Engineer: The target is a BlaI/MecI/CopY family transcriptional regulator from Archaeoglobus: MVKRRRVEIGEDISLFSPLEKRIMEYLWENPGSGVSEISNEIKAPLSSVAVTVDRLSESGYLEKKKERKGDRMRFVYYPTVSKTEAERKALEKILDALMEKFGDLVVDYFQRRSENGRR

The starting antibody Fv, numbered sequentially along each chain, is: VH: EVQLLQSGAELVRPGALVKLSCKASGFTITDYLIHWVKQRPEQGLEWFGWINPSTGITIYDPKFQGKASITADTSSNTAYLQLSSLTSEDTAVYYCAGKKLGPEGLAYWGQGTSVTVSS VL: DVLMTQTPLSLPVSLGDQASISCRSSQSLVDGNGNNYLEWYLQKPGQSPKLLIYKASNRYSGVPDRFSGSGSGTDFTLKISRVEAEDLGVYYCFQTFSTTDTFGGGTKLEIK

Predicted structure:
Amino acid sequence: MVKRRRVEIGEDISLFSPLEKRIMEYLWENPGSGVSEISNEIKAPLSSVAVTVDRLSESGYLEKKKERKGDRMRFVYYPTVSKTEAERKALEKILDALMEKFGDLVVDYFQRRSENGRR
Amino acid sequence: EVQLLQSGAELVRPGALVKLSCKASGFTITDYLIHWVKQRPEQGLEWFGWINPSTGITIYDPKFQGKASITADTSSNTAYLQLSSLTSEDTAVYYCAGKKLGPEGLAYWGQGTSVTVSS
Amino acid sequence: DVLMTQTPLSLPVSLGDQASISCRSSQSLVDGNGNNYLEWYLQKPGQSPKLLIYKASNRYSGVPDRFSGSGSGTDFTLKISRVEAEDLGVYYCFQTFSTTDTFGGGTKLEIK
């Protein structure tokens, strides 16, 4: 089951669950890795990693490919978004949540900051 | 209007180097995989590889590694195919094609660039 | 490399006929979740290829419903229920399951 990521006011925002984040961080540095490599390197159970990478692939965050490794075939995964893009999306979720909850106060706050200080 | 506009026809000599461009209009290439496809006169389609401009990840058909170099410049919204050590076998039309990240295929195709290698 | 074999190489038809084009892959294109990584393209004379079918059986937006894709694993079929003049050209299957993507050799749909 694919779950929506939640934005929480006053807390760290994340586009990904904790396990998803660890997997994505590994794959940004090691694109084209398989489940066994990810599981070993991030110290997470193989079955949890397998389910999670397939979920990320179905959600469009990873491209799933079949690769030859020696005489065997295996699935490997490539990120579809950069780390910078993921961080930007997380920020947008925070801003959207603030706008929904506080509306005009948020607009007023940023207008004052823009006028009084440099960004 | 979404489109991929490719650079103009090339007439070049054997051994030369050519760099073909593929400029996106109406969308941002970082939301797409950009594929390159070769078609020799009266022949079928041959896949060269793709680039994810957001991550910089590039995948090539091994037959064309060393012959082809695929790059992208996100600031100009343009993908590139560089061909080196040209021979008569490189005379072809070269297409770029965009796959939006997600389940669908190559939905957007450039008009093709004709490269003629002549002594 | 995944070898993609299309049959027939040429398919002469009369307008209004049903047409059927076969694509066979040297390796299975279905994953454990039932997804088939097979696409169909039409290239009309003098034009760029156009996407018709993705994931073996899903029509791309704007593609007429006389086009249907079927099959799973290694054997795939594209059917055209009533061929129109605008359907003439070369049809390609395309696999995206392997790290090296592969086109079939093409099937030319032409007037008898």

Analyst: All structures and binding outcomes here are computed predictions, not measurements.

Engineer: Might a mutant with heavy S54K and light S98F be expected to bind more poorly than the starting design?

Analyst: Yes, poorer binding is expected, so the start remains the working design. Heavy Ser54 hydrogen-bonds to the backbone of target Ser82, while light Ser98 only grazes target Lys65 and Lys66. Bulkier side chains may not fit, but the mutant cannot be placed reliably, and neither change can be blamed alone.

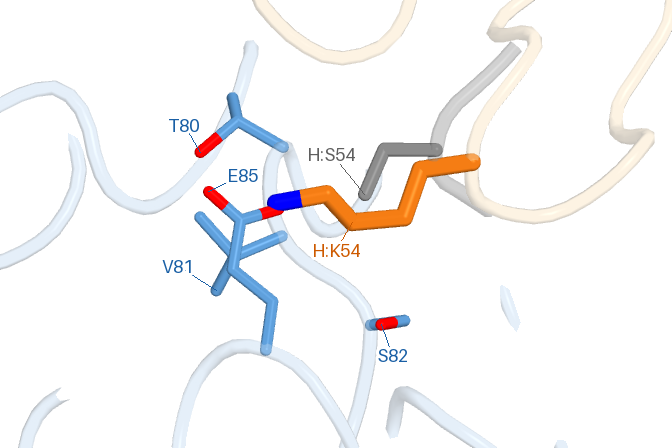
Heavy S54K is overlaid on the earlier pose near target Thr80, Val81, Ser82 and Glu85, with the old side chain gray, the new one orange and target residues blue. In every panel, a dashed line is a polar contact in that particular model; a bond that most other predictions lack is treated as absent in the text.

Engineer: Describe how a mutant with heavy T30Y and light F97I binds compared with the working design.

Analyst: It is predicted to bind more tightly, and both changes are kept. Heavy Thr30 hardly reaches target Glu85, whereas the larger tyrosine rests against that helix residue. Light Ile97 preserves the phenylalanine's backbone hydrogen bond with target Lys66 and its packing against Lys66 and Phe75. The tyrosine's reach may explain the gain, though the pairing leaves the credit unsettled.

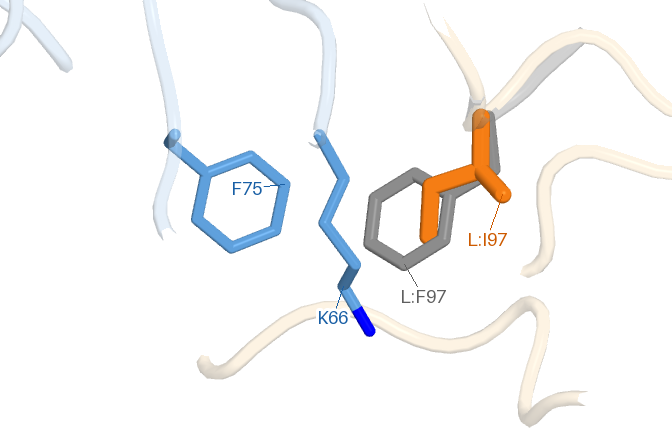
Light F97I is shown with target Lys66 and Phe75.

Engineer: Does light D31L strengthen binding?

Analyst: No, predicted binding gets weaker, and the aspartate stays. In CDR-L1, light Asp31 forms a salt bridge with target Lys64 and lies against Phe75. Leucine could suit an aromatic neighbor, but it cannot pair with lysine's positive charge. That loss is a plausible cause, although the mutant's own contacts are uncertain.

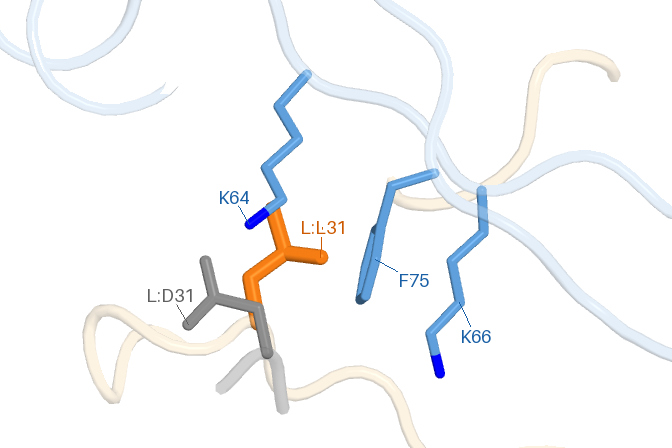
Light D31L is shown with target Lys64, Lys66 and Phe75.

Engineer: Should heavy N52Q be avoided?

Analyst: Yes, modelled binding drops sharply, so it is discarded. Heavy Asn52, in CDR-H2, sits against target Thr80 and hydrogen-bonds to its backbone. Glutamine offers the same amide on a longer side chain, yet no dependable binding arrangement emerges. That suggests there is little room for extra length here.

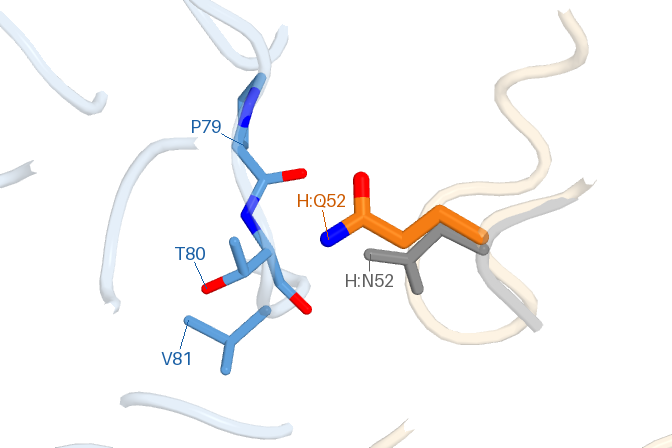
Heavy N52Q is overlaid on the earlier pose beside target Pro79, Thr80 and Val81.

Engineer: Claim: the light T99P mutant and the working design bind about equally. True or false?

Analyst: False; the mutant is predicted to bind worse, and threonine is retained. Light Thr99, in CDR-L3, leans on target Lys65 and shares a backbone hydrogen bond with Lys66. Proline lacks a backbone NH and restricts the loop's shape, so it may disrupt pairing with this target strand. The mutant's placement is too uncertain to confirm that.

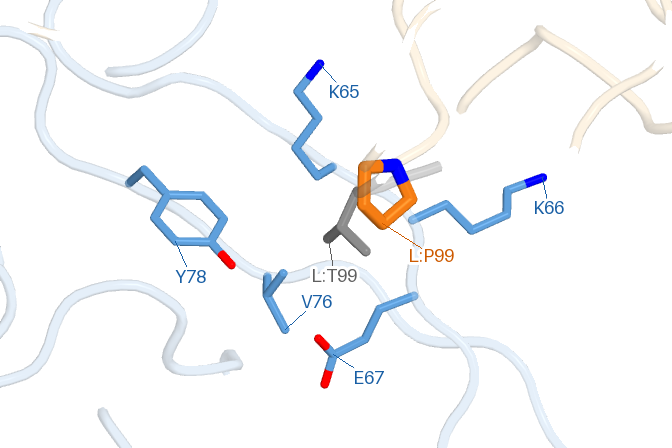
Light T99P is shown with target Lys65, Lys66, Glu67, Val76 and Tyr78.

Engineer: Suppose heavy L101N is introduced. What happens to binding?

Analyst: It is expected to improve, and the change joins the working design. Heavy Leu101, in CDR-H3, contacts target Thr80 and makes a backbone hydrogen bond with Met1. Asparagine keeps the Thr80 contact and loses the Met1 bond. A polar amide may suit the threonine's surroundings better, but these contacts alone don't explain the gain.

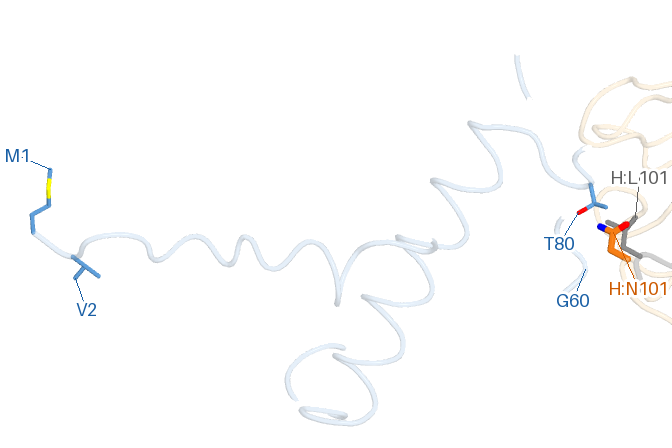
Heavy L101N is shown with target Met1, Val2, Gly60 and Thr80.

Engineer: Might the light D31V mutant be expected to bind more poorly?

Analyst: Yes, much poorer binding is expected, and it is set aside. Light Asp31 still pairs with target Lys64 and touches Phe75 in the working design, while the valine mutant has no trustworthy fit. Both leucine and valine remove the negative charge and fare worse, which suggests the salt bridge matters.

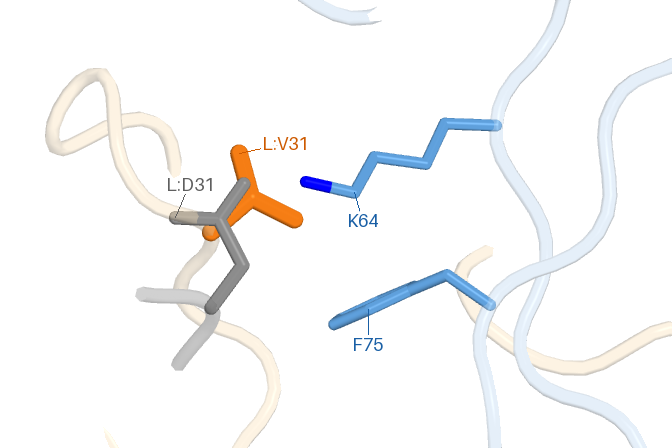
Light D31V is shown with target Lys64 and Phe75.

Engineer: Describe how the light N33Q mutant binds compared with the working design.

Analyst: Its predicted binding is about the same, so asparagine stays. Light Asn33 hydrogen-bonds to Asp54 on a target helix. Glutamine instead packs against that aspartate, and light Ser28 gains a backbone hydrogen bond to target Lys66. The losses and gains may simply cancel.

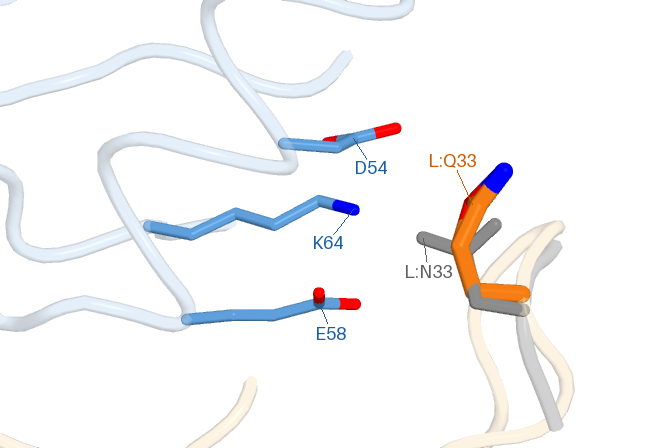
Light N33Q is shown with target Asp54, Glu58 and Lys64.

Engineer: Does heavy S54T strengthen binding?

Analyst: No, computed binding stays about the same, and the working design keeps serine. The hydrogen bond from heavy Ser54 to the backbone of target Ser82 gives way to packing against Val81, Ser82 and Glu85. Threonine's added methyl group may supply enough contact to offset the lost bond.

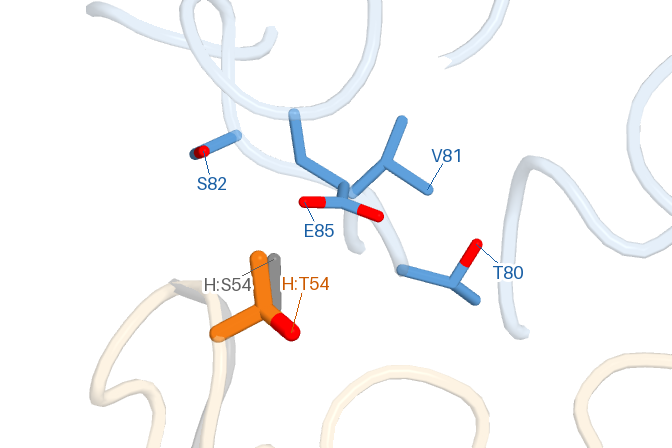
Heavy S54T is shown with target Thr80, Val81, Ser82 and Glu85.

Engineer: Should the combination of heavy T55I and light S98D be avoided?

Analyst: Yes, predicted binding drops, so neither is adopted. Heavy Ile55 lies against target Pro79 and Val81, as the threonine does. Light Ser98 has a backbone hydrogen bond to target Lys65 in the working design, but aspartate only brushes Lys65 and Lys66 despite its opposite charge.

Elsewhere, heavy Asn52 gains a hydrogen bond to the backbone of target Pro79, heavy Ser54 meets target Val81, and heavy Asn101 meets target Gly60. The lost light-chain bond may outweigh those additions, but the two changes cannot be separated.

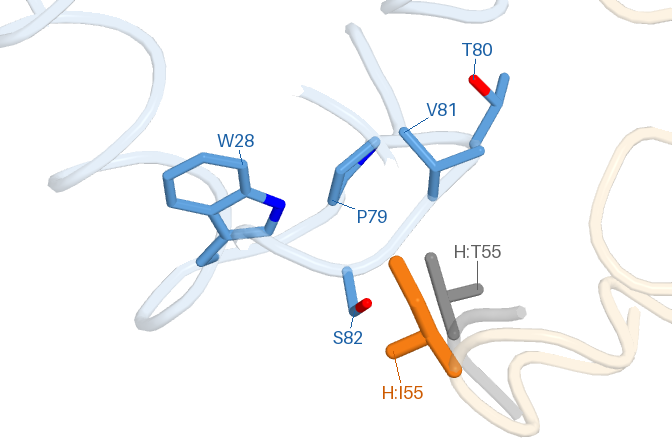
Heavy T55I is shown with target Trp28, Pro79, Thr80, Val81 and Ser82.

Engineer: Claim: the light Y37L mutant and the working design bind about equally. True or false?

Analyst: False; it is predicted to bind far worse, and tyrosine remains. Light Tyr37 scarcely contacts target Lys64, and the mutant yields no reliable complex, so direct contacts don't explain a loss this large. The ring might support the shape of CDR-L1 or neighboring loops.

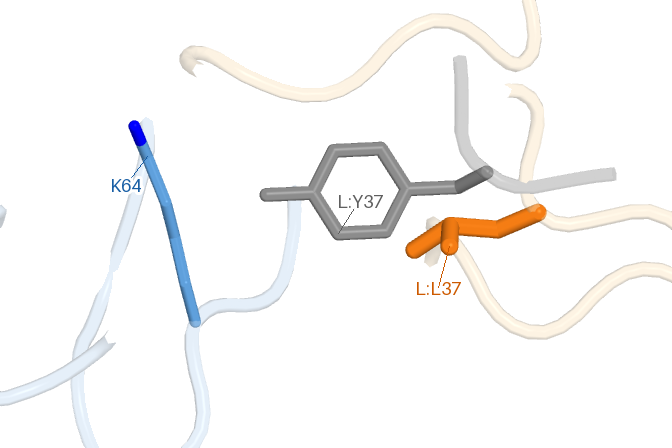
Light Y37L is shown with target Lys64.

Engineer: Suppose heavy S54A and heavy K99L are introduced together. What happens to binding?

Analyst: It is expected to weaken greatly, and both are dropped. Alanine removes the hydroxyl that bonds to the backbone of target Ser82, and leucine removes the CDR-H3 salt bridge with target Glu63. Leaving that glutamate without its partner could be costly, but the mutant's binding geometry is unresolved and either change could contribute.

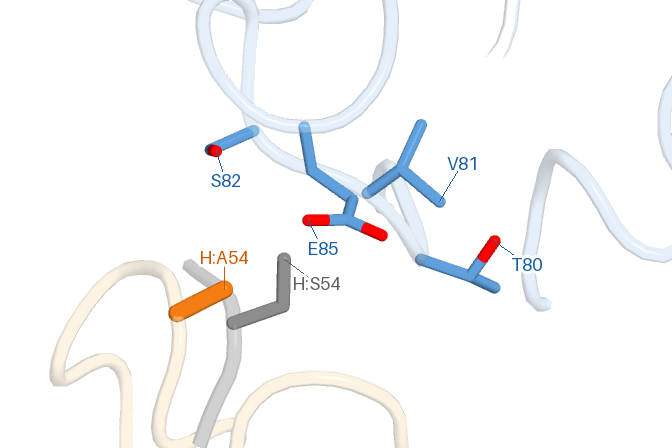
Heavy S54A is overlaid on the earlier pose near target Thr80, Val81, Ser82 and Glu85.

Engineer: Might the heavy N52A mutant be expected to bind more poorly?

Analyst: No; it is predicted to bind far better and becomes the working design. Alanine gives up the asparagine's hydrogen bond to the backbone of target Thr80 but still nestles against that residue. New packing appears between heavy Tyr30 and target Arg88, heavy Asp31 and target Lys89, and heavy Leu33 and target Thr80.

Since the longer glutamine fares so poorly here, a reasonable inference is that a small side chain lets the heavy chain settle closer. A hydrogen bond can be worth less than the space its side chain occupies.

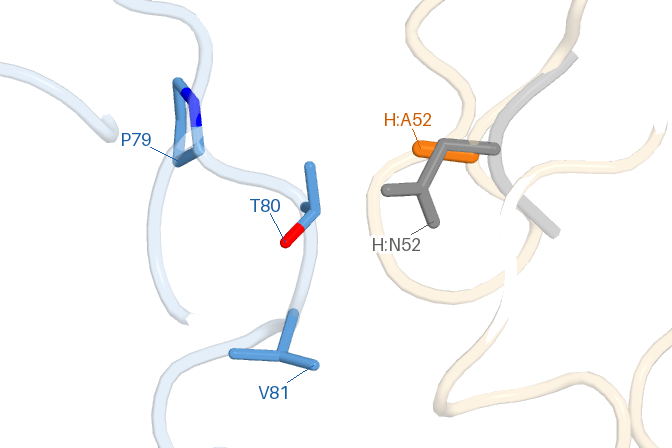
Heavy N52A is shown with target Pro79, Thr80 and Val81.

Engineer: Describe how the heavy Y30F mutant binds compared with the working design.

Analyst: Its modelled binding is much the same, so tyrosine is kept. Both rings rest against target Glu85 and Arg88, which suggests the hydroxyl adds little.

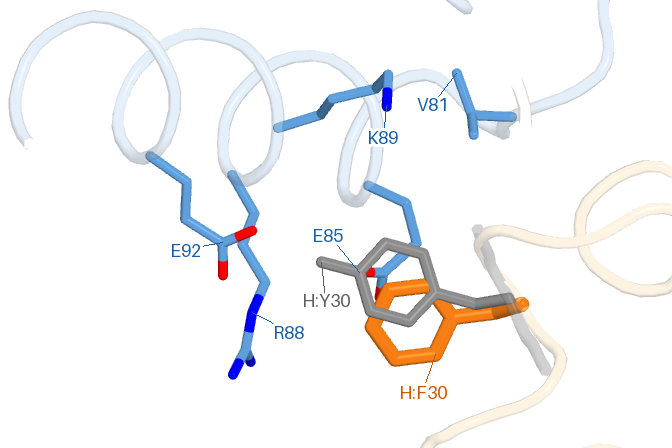
Heavy Y30F is shown with target Val81, Glu85, Arg88, Lys89 and Glu92.

Engineer: Which design is best overall?

Analyst: The one carrying heavy T30Y, N52A and L101N with light F97I. It is predicted to bind far better than the start, with a confidently modelled interface: VH: EVQLLQSGAELVRPGALVKLSCKASGFTIYDYLIHWVKQRPEQGLEWFGWIAPSTGITIYDPKFQGKASITADTSSNTAYLQLSSLTSEDTAVYYCAGKKNGPEGLAYWGQGTSVTVSS VL: DVLMTQTPLSLPVSLGDQASISCRSSQSLVDGNGNNYLEWYLQKPGQSPKLLIYKASNRYSGVPDRFSGSGSGTDFTLKISRVEAEDLGVYYCFQTISTTDTFGGGTKLEIK

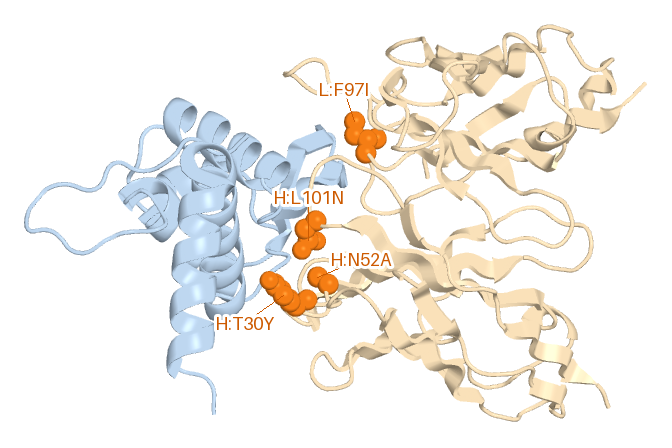
The whole final complex is shown with the target pale blue, the binder pale orange and side chains that differ from the start as orange spheres.

Engineer: What does this target want from a binder?

Analyst: Along the target's charged strand, the predictions favor complementary partners: heavy Lys99 for Glu63, light Asp31 for Lys64 and light Asp101 for Lys65. Light Ile97 and Thr99 pair with the backbone of target Lys66, while heavy Trp50, Ile57 and Ile59 give target Tyr78 hydrophobic company.

Around target Thr80, they favor a small alanine at heavy 52 and a polar asparagine at heavy 101, which hydrogen-bonds to Thr80 in the final complex. Serine or threonine serves at heavy 54, and tyrosine or phenylalanine at heavy 30 covers target Glu85 and Arg88.

They disfavor hydrophobic replacements for light Asp31, a longer side chain at heavy 52, proline at light 99 and leucine in place of light Tyr37. Replacing heavy Lys99 or light Ser98 also looks risky, though that evidence comes only from paired changes.